Scientist: The target is 5-formyltetrahydrofolate cyclo-ligase from Lactobacillales.

Target sequence: MQTKQQVRQQGLAALQRLAQQPANKQQQEAILLQKLIDSAAFQSATVIGMTLNQPIEVATQPIIEATQAAGKRIVVPRTLPKRQMAFYELTPTTVLERSHFGVLEPQITGEPIVPDLMIVPGVVFSLDGWRVGFGGGYYDRYLAAHQMNTVALALKPQQVKVPDWSVDQFDVNLKHIITA

Starting minibinder: NKGLRFLYKFYYIIMGDKAPSFEEFEDAIYDFLANGEDPDFSEEGLESENYEEYAFDVLEAIFA

Folding the sequences together gives this model.
């Protein structure tokens, strides 16, 4: 049994090692993309939430392209005080800005939109649907407040069979875990 | 400050070659902690006994 902090540190180190093997990472990402677009969850969704990935994460640009090609809308998050989030539409004409931390964010051009499928980021995912994020609880709060379908795309170092950490009462169980 | 160094270590792992220098990050993080509108975050967190857990909370706020 590990603490969530130990899981985060080990998981981030494993993702960093995979990112140093770009051909291996890209092969896994291609598997994840194909499984995603073939899934009923993706096919039935009309508004899909996702992040603009960091280098160690699953690359989301190919997912953005596939989602747009399927005629579906994309929303991406901005963080708000008190561990809240709001999601805003990303279109081919959306202006992206960099935060003070170098993170790409969409320029706000309208009201926030709640997606009907969330591609949930994380450091580690269990095959029975639990996740360890960075620790702020932003997605857990959002998903508790808004009913929707959920999917995670797990690179090989991100997946475990069952949680080796304590799942707390506010953790949200994800409905689908897609694995590379 | 060991809390700030810990925070930057994992920020750097996530950002990779896109990461700013430690000095540039330091300026941004203190501005975020001091001038942020989020009462959950303050400069004292990086000096607390639980600075590692606090740092991961800050990382999620940055990267959510």
């Amino acid at each position: 049994m590990q603490t969530k902090q130990q899981v985060r540190q080990q998981g981030l180190a494993a993702l960093q090692r995979l990112a140093q093997q770009p051909a291996n990472k890209q092969q896994q990402e291609a598997i994840l993309l194909q499984k995603l677009i073939d899934s009923a969850a993706f096919q039935s969704a009309t508004v899909i939430g996702m992040t603009l990935n960091q280098p160690i994460e699953v690359a989301t640009q190919p997912i953005i392209e596939a989602t747009q090609a399927a005629g579906k809308r994309i929303v991406v998050p901005r963080t708000l005080p008190k561990r809240q989030m709001a999601f805003y539409e990303l279109t081919p004409t959306t202006v992206l800005e960099r935060s003070h931390f170098g993170v790409l964010e969409p320029q706000i051009t309208g009201e926030p939109i709640v997606p009907d499928l969330m591609i949930v980021p994380g450091v580690v995912f269990s095959l029975d649907g639990w996740r360890v994020g960075f620790g702020g609880g932003y997605y857990d709060r959002y998903l508790a407040a808004h009913q929707m379908n959920t999917v995670a795309l797990a690179l090989k170092p991100q997946q475990v069979k069952v949680p080796d950490w304590s799942v707390d009462q506010f953790d949200v169980n994800l409905k689908h875990i897609i694995t590379a | 400050n060991k809390g700030l160094r810990f925070l930057y270590k994992f920020y750097y792992i996530i950002m990779g070659d896109k990461a700013p220098s430690f000095e540039e990050f330091e300026d941004a993080i203190y501005d975020f902690l001091a001038n942020g509108e989020d009462p959950d975050f303050s400069e004292e967190g990086l000096e607390s006994e639980n600075y590692e857990e606090y740092a991961f909370d800050v990382l999620e706020a940055i990267f959510a």

Colleague: All the structures and binding effects here are a model's plausible guesses, computed rather than measured.

Scientist: What is your best estimate for D38H: does it strengthen, weaken or preserve binding?

Colleague: Weakens, by this estimate. Asp38, in a binder loop, rests against the target's Pro81 and hydrogen-bonds to the backbone of Lys82. Histidine loses both contacts and only grazes the target's Thr79, Leu80 and Tyr138. A short carboxylate seems better suited to this target loop.

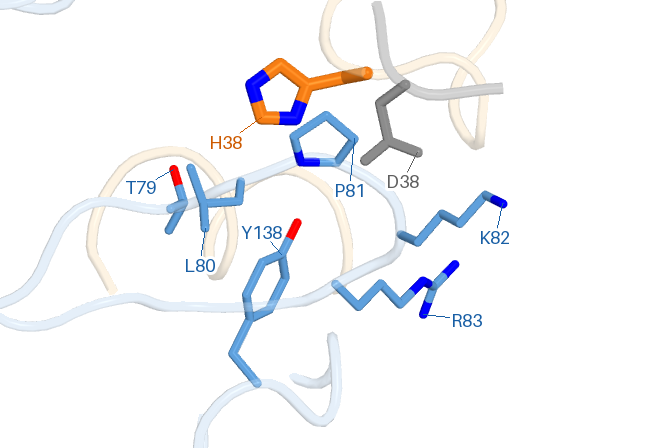
D38H near the target's Pro81 and Lys82, with the old side chain gray, the new one orange and target residues blue. In every panel, a dashed line is a polar contact in that particular model; the text counts only contacts that most of the models share.

Scientist: Is I62G likely to hurt the interaction?

Colleague: Yes, it likely hurts badly. Ile62, in the binder's last helix, lies against the target's Phe101, and with glycine the model finds no convincing complex. Removing the side chain probably costs both hydrophobic contact and helix stability.

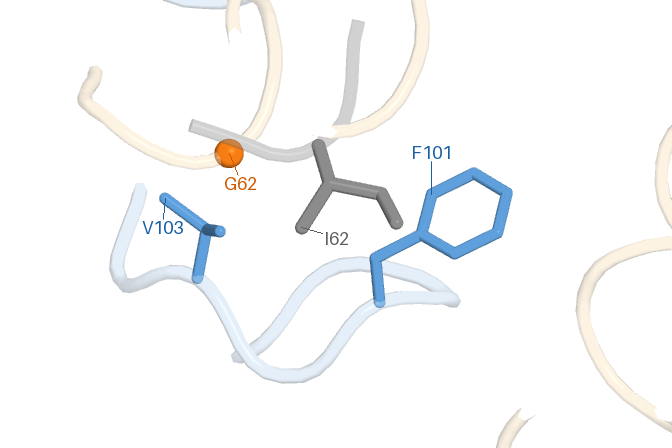
I62G beside the target's Phe101 and Val103.

Scientist: Imagine a variant that differs from the reference, our best design so far, only by I29S and I62L. How would its affinity compare?

Colleague: Much lower predicted affinity. Leu62 still meets the target's Phe101, but Ser29, in the binder's second helix, hardly reaches the ring that isoleucine covered. The binder's Phe6 and Pro39 also lose their contacts. Thinner cover around Phe101 is a plausible cause, though the two substitutions can't be separated.

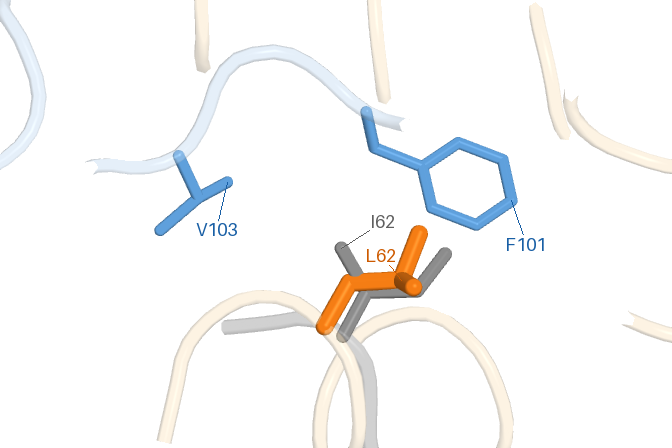
I62L with the target's Phe101 and Val103.

Scientist: Would F32H with E52R strengthen, weaken or preserve binding?

Colleague: Weaken, by this estimate. His32 keeps the second helix's contact with the target's Phe101. In the last helix, Glu52 only brushed the target's Gln9, whereas arginine reaches Gln5. The contacts don't explain the decline.

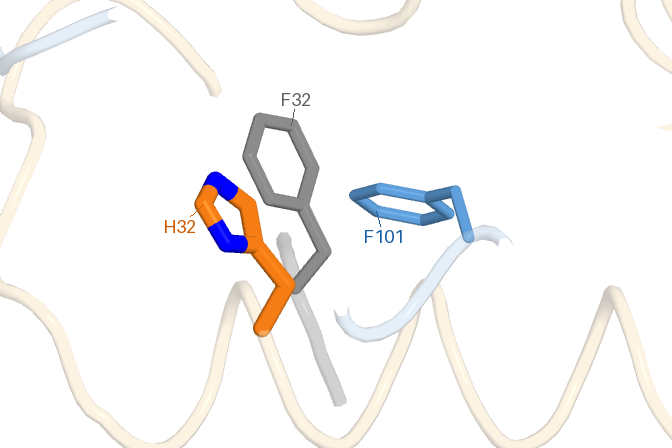
F32H next to the target's Phe101.

Scientist: Could you tell me whether I13E with E60L is likely to hurt?

Colleague: Yes, probably severely, and no reliable binding arrangement emerges. Ile13, in the binder's first helix, sits against the target's Leu12 and Gln16. Glu60, in the last, hydrogen-bonds to the backbone of the target's Phe134, Gly135 and Tyr138. The pair puts charge into a hydrophobic contact and a greasy side chain against polar backbone, and either might be responsible.

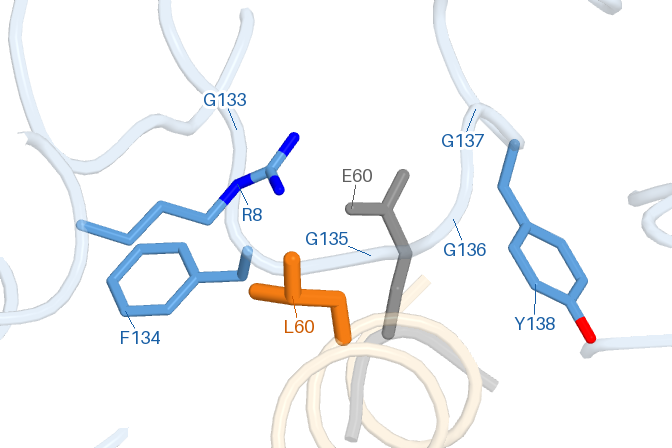
E60L beside the target's Phe134, Gly135, Gly136 and Tyr138.

Scientist: How would affinity compare with I14P and A28L?

Colleague: Far lower than the reference, in prediction, with no dependable placement of the binder. Ile14, in the first helix, nestles among the target's Gln54, Ile56 and Phe134, while Ala28, in the second, fits against the target's His100 and Phe101. Proline may distort its helix, and leucine may crowd a space suited to alanine.

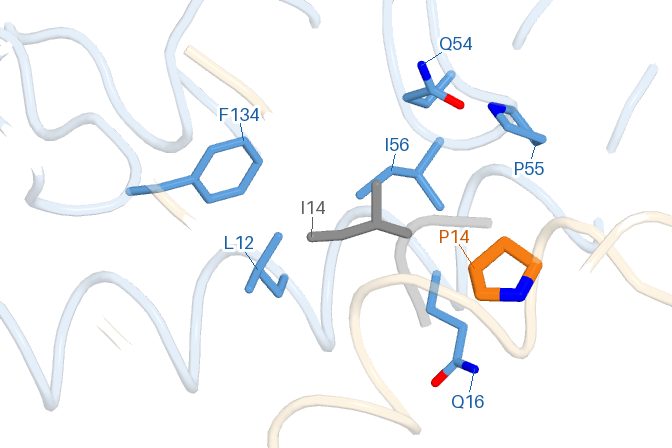
I14P laid onto the earlier design's pose, near the target's Gln54, Ile56 and Phe134.

Scientist: What is your estimate for F10Q with E60T?

Colleague: Binding is roughly preserved, by this estimate. Phe10, in the binder's first helix, leaned on the target's Gln9 and Leu12, which glutamine only skims. Thr60 keeps hydrogen bonds to the target backbone at Phe134 and Gly135 but loses the one to Tyr138. Neither original side chain looks essential, though with no gain the reference stays.

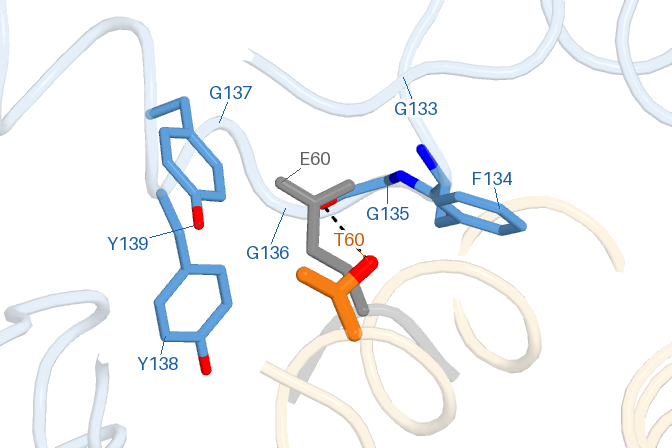
E60T with the target's Phe134, Gly135 and Tyr138.

Scientist: Is E60W likely to hurt?

Colleague: Yes, it likely does great harm, leaving no credible complex. Tryptophan replaces the glutamate that bonded to the backbone of the target's glycine-rich loop. Since threonine is tolerated there, I suspect the large ring simply doesn't fit.

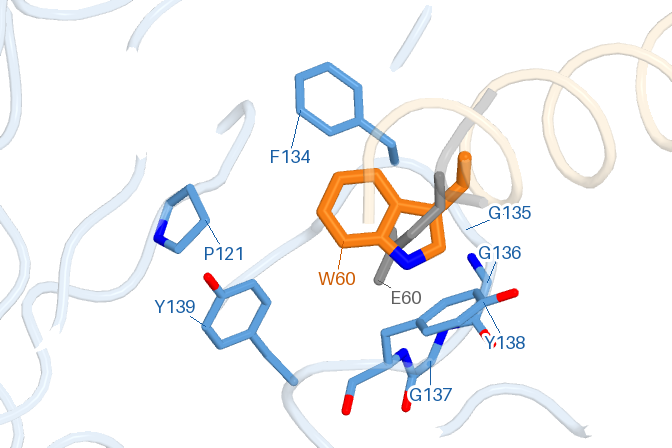
E60W by the target's stretch from Phe134 to Tyr139.

Scientist: Suppose the only difference is F63I. How would affinity compare?

Colleague: Comparable predicted affinity, so it isn't adopted. Phe63, at the end of the binder's last helix, spans the target's Gln54, Val103 and Phe134, and isoleucine retains only Phe134. The binder's Glu60 and Ala64 also lose hydrogen bonds. Despite those losses, a smaller hydrophobic side chain apparently suffices.

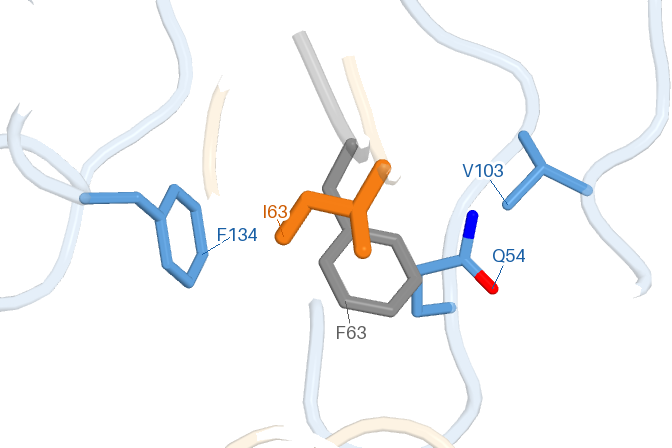
F63I among the target's Gln54, Val103 and Phe134.

Scientist: Does I14P alone strengthen, weaken or preserve binding?

Colleague: Weakens it greatly, by this estimate. Proline gives up the target's Gln54, Ile56 and Phe134 for Pro55, and the binder's Phe6, Phe10 and Ile13 lose contacts too, suggesting a displaced first helix. This substitution could account for the earlier result with A28L, so leucine's own effect remains unknown.

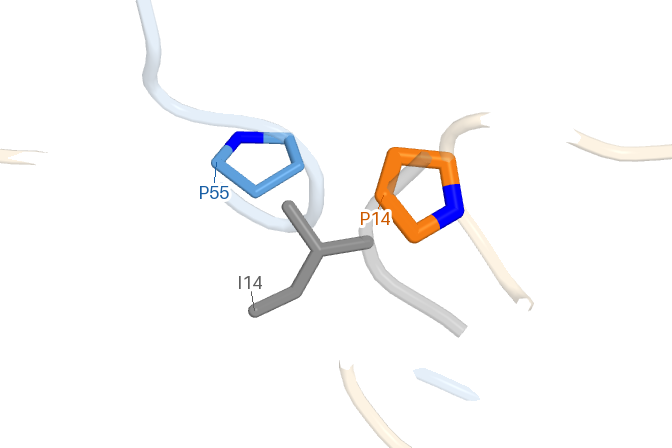
I14P near the target's Pro55, with the old binder laid onto the new pose.

Scientist: Are E52L and F56V together likely to hurt?

Colleague: Yes, likely a great deal, and the model can't place the binder with confidence. In the binder's last helix, Glu52 scarcely engaged the target, but Phe56 lay along the target's Arg8 and Gln9. Valine is shorter and a poorer helix former, making it my main suspect, although it isn't isolated.

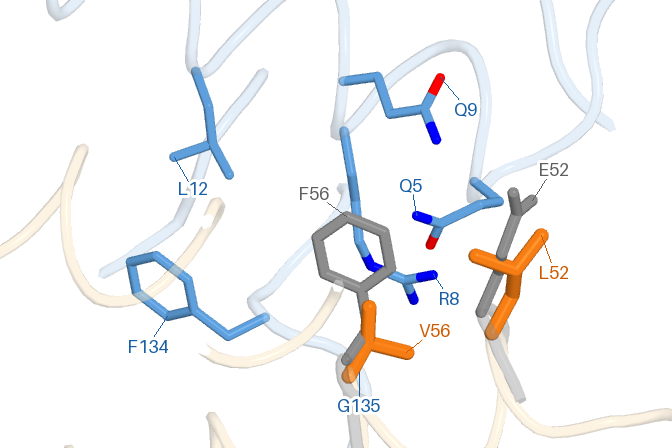
F56V and E52L facing the target's Gln5, Arg8 and Gln9.

Scientist: Imagine the reference with F10M and K18E. How would affinity compare?

Colleague: Higher predicted affinity, and this becomes the reference. Lys18, in the loop after the binder's first helix, sat near the target's positively charged Arg98. Glutamate removes that like-charge pairing and touches the target's Pro55. Met10 has only glancing contact with the target's Gln9 and Leu12, while the binder's Ile14 now reaches Leu12. Relief of repulsion is an appealing explanation, but either substitution could contribute.

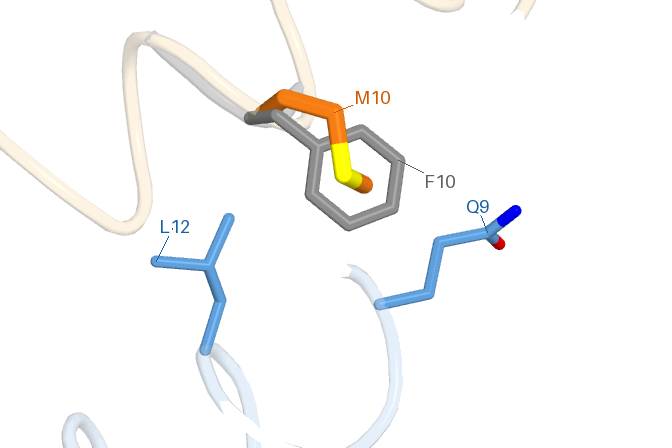
F10M beside the target's Gln9 and Leu12.

Scientist: What is your best estimate for F25W with F63Q?

Colleague: Binding weakens sharply, by this estimate. Phe25, in the binder's second helix, pressed on the target's Phe101, which tryptophan hardly meets despite its size. Gln63 largely lets go of the target's Gln54, Val103 and Phe134. Two hydrophobic contacts loosen at once, so I can't apportion the loss.

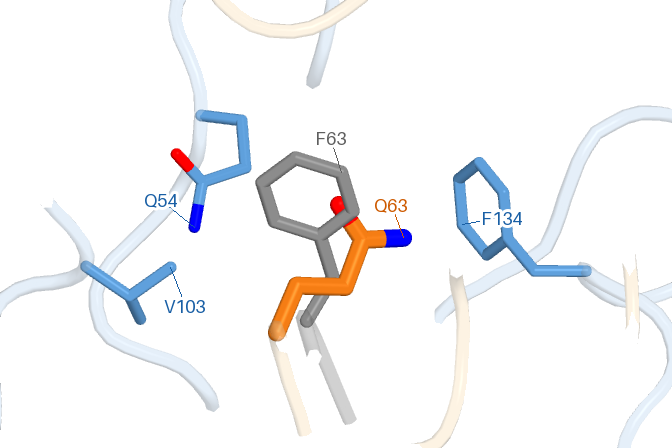
F63Q with the target's Gln54, Val103 and Phe134.

Scientist: Is P20V with E24Q likely to hurt?

Colleague: No, it should actually help, and both carry forward. Neither original residue held a steady target contact. Now Val20, in a binder loop, meets the target's Phe101, and Gln24, in the second helix, hydrogen-bonds to the backbone of the target's His100. Unlike a charged glutamate, glutamine can donate such a bond. The binder's Glu18 also forms a salt bridge with the target's Arg98, although Phe32 slips away from Phe101. The credit belongs to the pair.

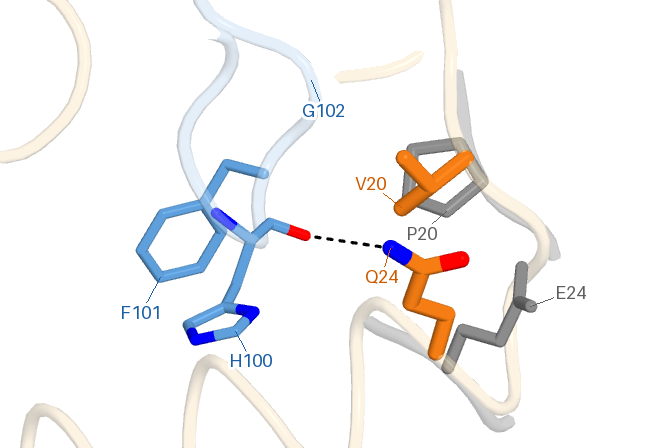
P20V and E24Q near the target's His100, Phe101 and Gly102.

Scientist: How would a variant with F32Y and D38E compare?

Colleague: Lower predicted affinity than the reference. Binder position 32 stays at the fringe of the target's Phe101. Glu38 keeps the hydrogen bond to the target's Lys82 but loses contact with Pro81, and the binder's Gln24 loses its bond to the target's His100. Together with D38H, this hints that aspartate's compact shape matters, though tyrosine may share the blame.

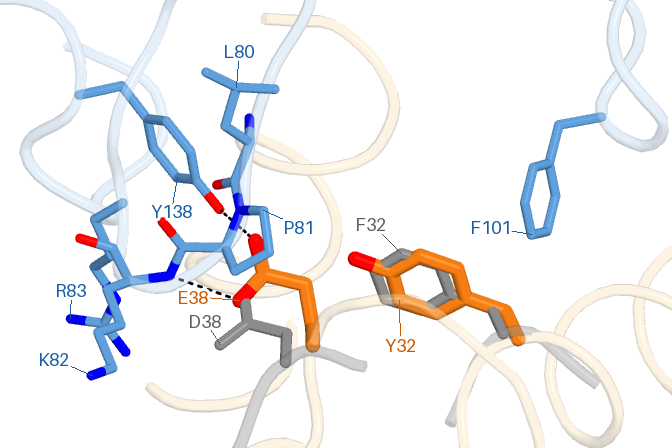
D38E and F32Y with the target's Pro81, Lys82 and Phe101.

Scientist: Does E60G strengthen, weaken or preserve binding?

Colleague: Strengthens, by this estimate, giving a new reference. Glycine surrenders the hydrogen bonds to the target backbone at Gly135 and Tyr138 and barely grazes that region, so its contacts don't explain the gain. Perhaps glutamate's bonds didn't repay the cost of burying a charge in a tight space. Limited room would also fit threonine's tolerance and the poor showing of the leucine and tryptophan variants.

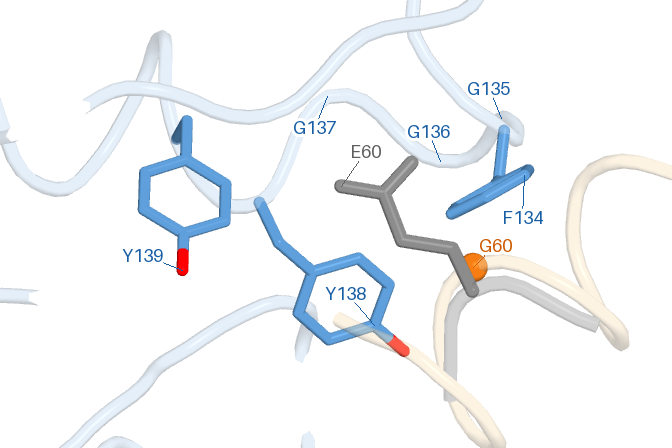
E60G beside the target's Phe134, Gly135 and Tyr138.

Scientist: Is I13L with L59E likely to hurt?

Colleague: Yes, likely by a wide margin. Leu13 loses isoleucine's hold on the target's Leu12 and Gln16. In the binder's last helix, Leu59 barely reached the target's Phe134, while glutamate contacts it and forms a salt bridge with the target's Arg8. However, the binder's Asp38 detaches from the target's Pro81 and Lys82. A new salt bridge doesn't guarantee a better prediction.

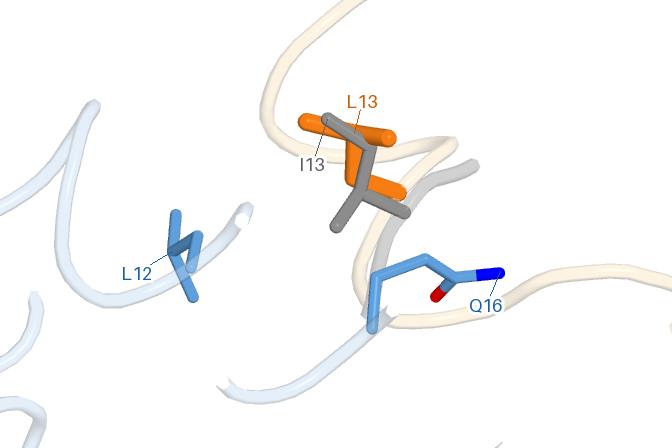
I13L next to the target's Leu12 and Gln16.

Scientist: Imagine the reference with F25M and G60P. How would affinity compare?

Colleague: Far lower predicted affinity, with no trustworthy complex. Methionine replaces a binder ring that rested on the target's Phe101. Proline, unable to donate a backbone hydrogen bond, may kink the last helix beside the target's Phe134 and Gly135. Either could be the cause.

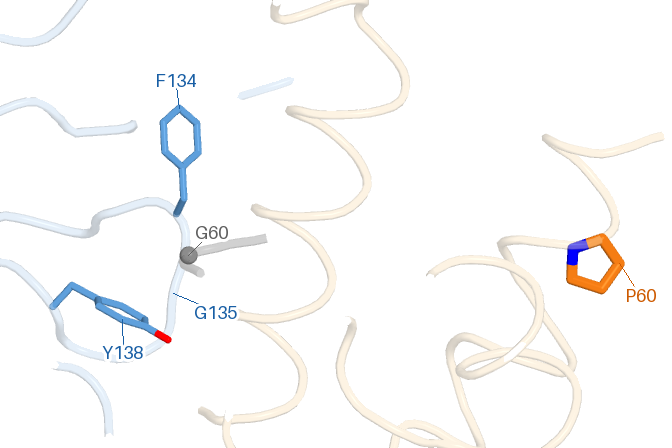
G60P laid onto the earlier design's pose, near the target's Phe134, Gly135 and Tyr138.

Scientist: Which design comes out best overall?

Colleague: The one carrying F10M, K18E, P20V, E24Q and E60G. It is predicted to bind far better than the start, with a confidently modelled interface.

Final sequence: NKGLRFLYKMYYIIMGDEAVSFEQFEDAIYDFLANGEDPDFSEEGLESENYEEYAFDVLGAIFA

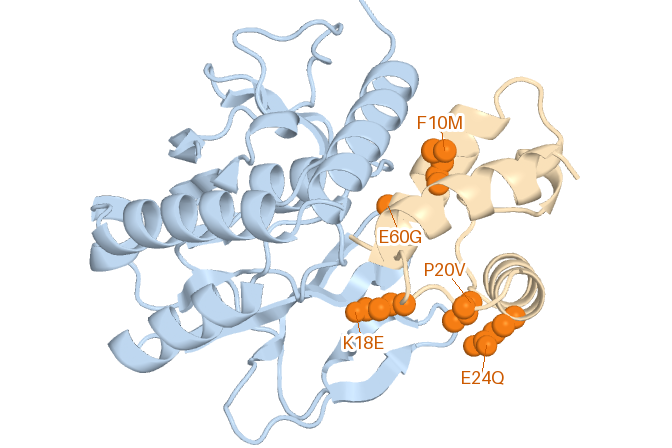
The whole final complex, with the target pale blue, the binder pale orange and side chains that differ from the start as orange spheres.

Scientist: So what does this target want from a binder?

Colleague: The predictions favor hydrophobic cover around the target's Phe101, supplied by the binder's Phe25, Ala28, Ile29 and Ile62. They also favor Ile14 and a hydrophobic residue at 63 against the target's Phe134, with Ile13 and Phe56 along the target helix bearing Arg8, Gln9 and Leu12. Binder position 10 looks more forgiving.

Among polar contacts, they favor the binder's Asp38 at the target's Lys82 backbone, Glu18 near the target's Arg98 and Gln24 at the target's His100 backbone, the latter introduced alongside Val20. The binder's Asp40 and Asp57 pair with the target's Arg83 in both the starting and final designs, though neither is varied. At binder position 60, glycine does best.

The predictions argue against bulk at 60, proline within the contacting helices and stripping the side chain from 62. Because many substitutions come in pairs, the firmest lessons are the isolated ones at binder positions 14, 38, 60, 62 and 63.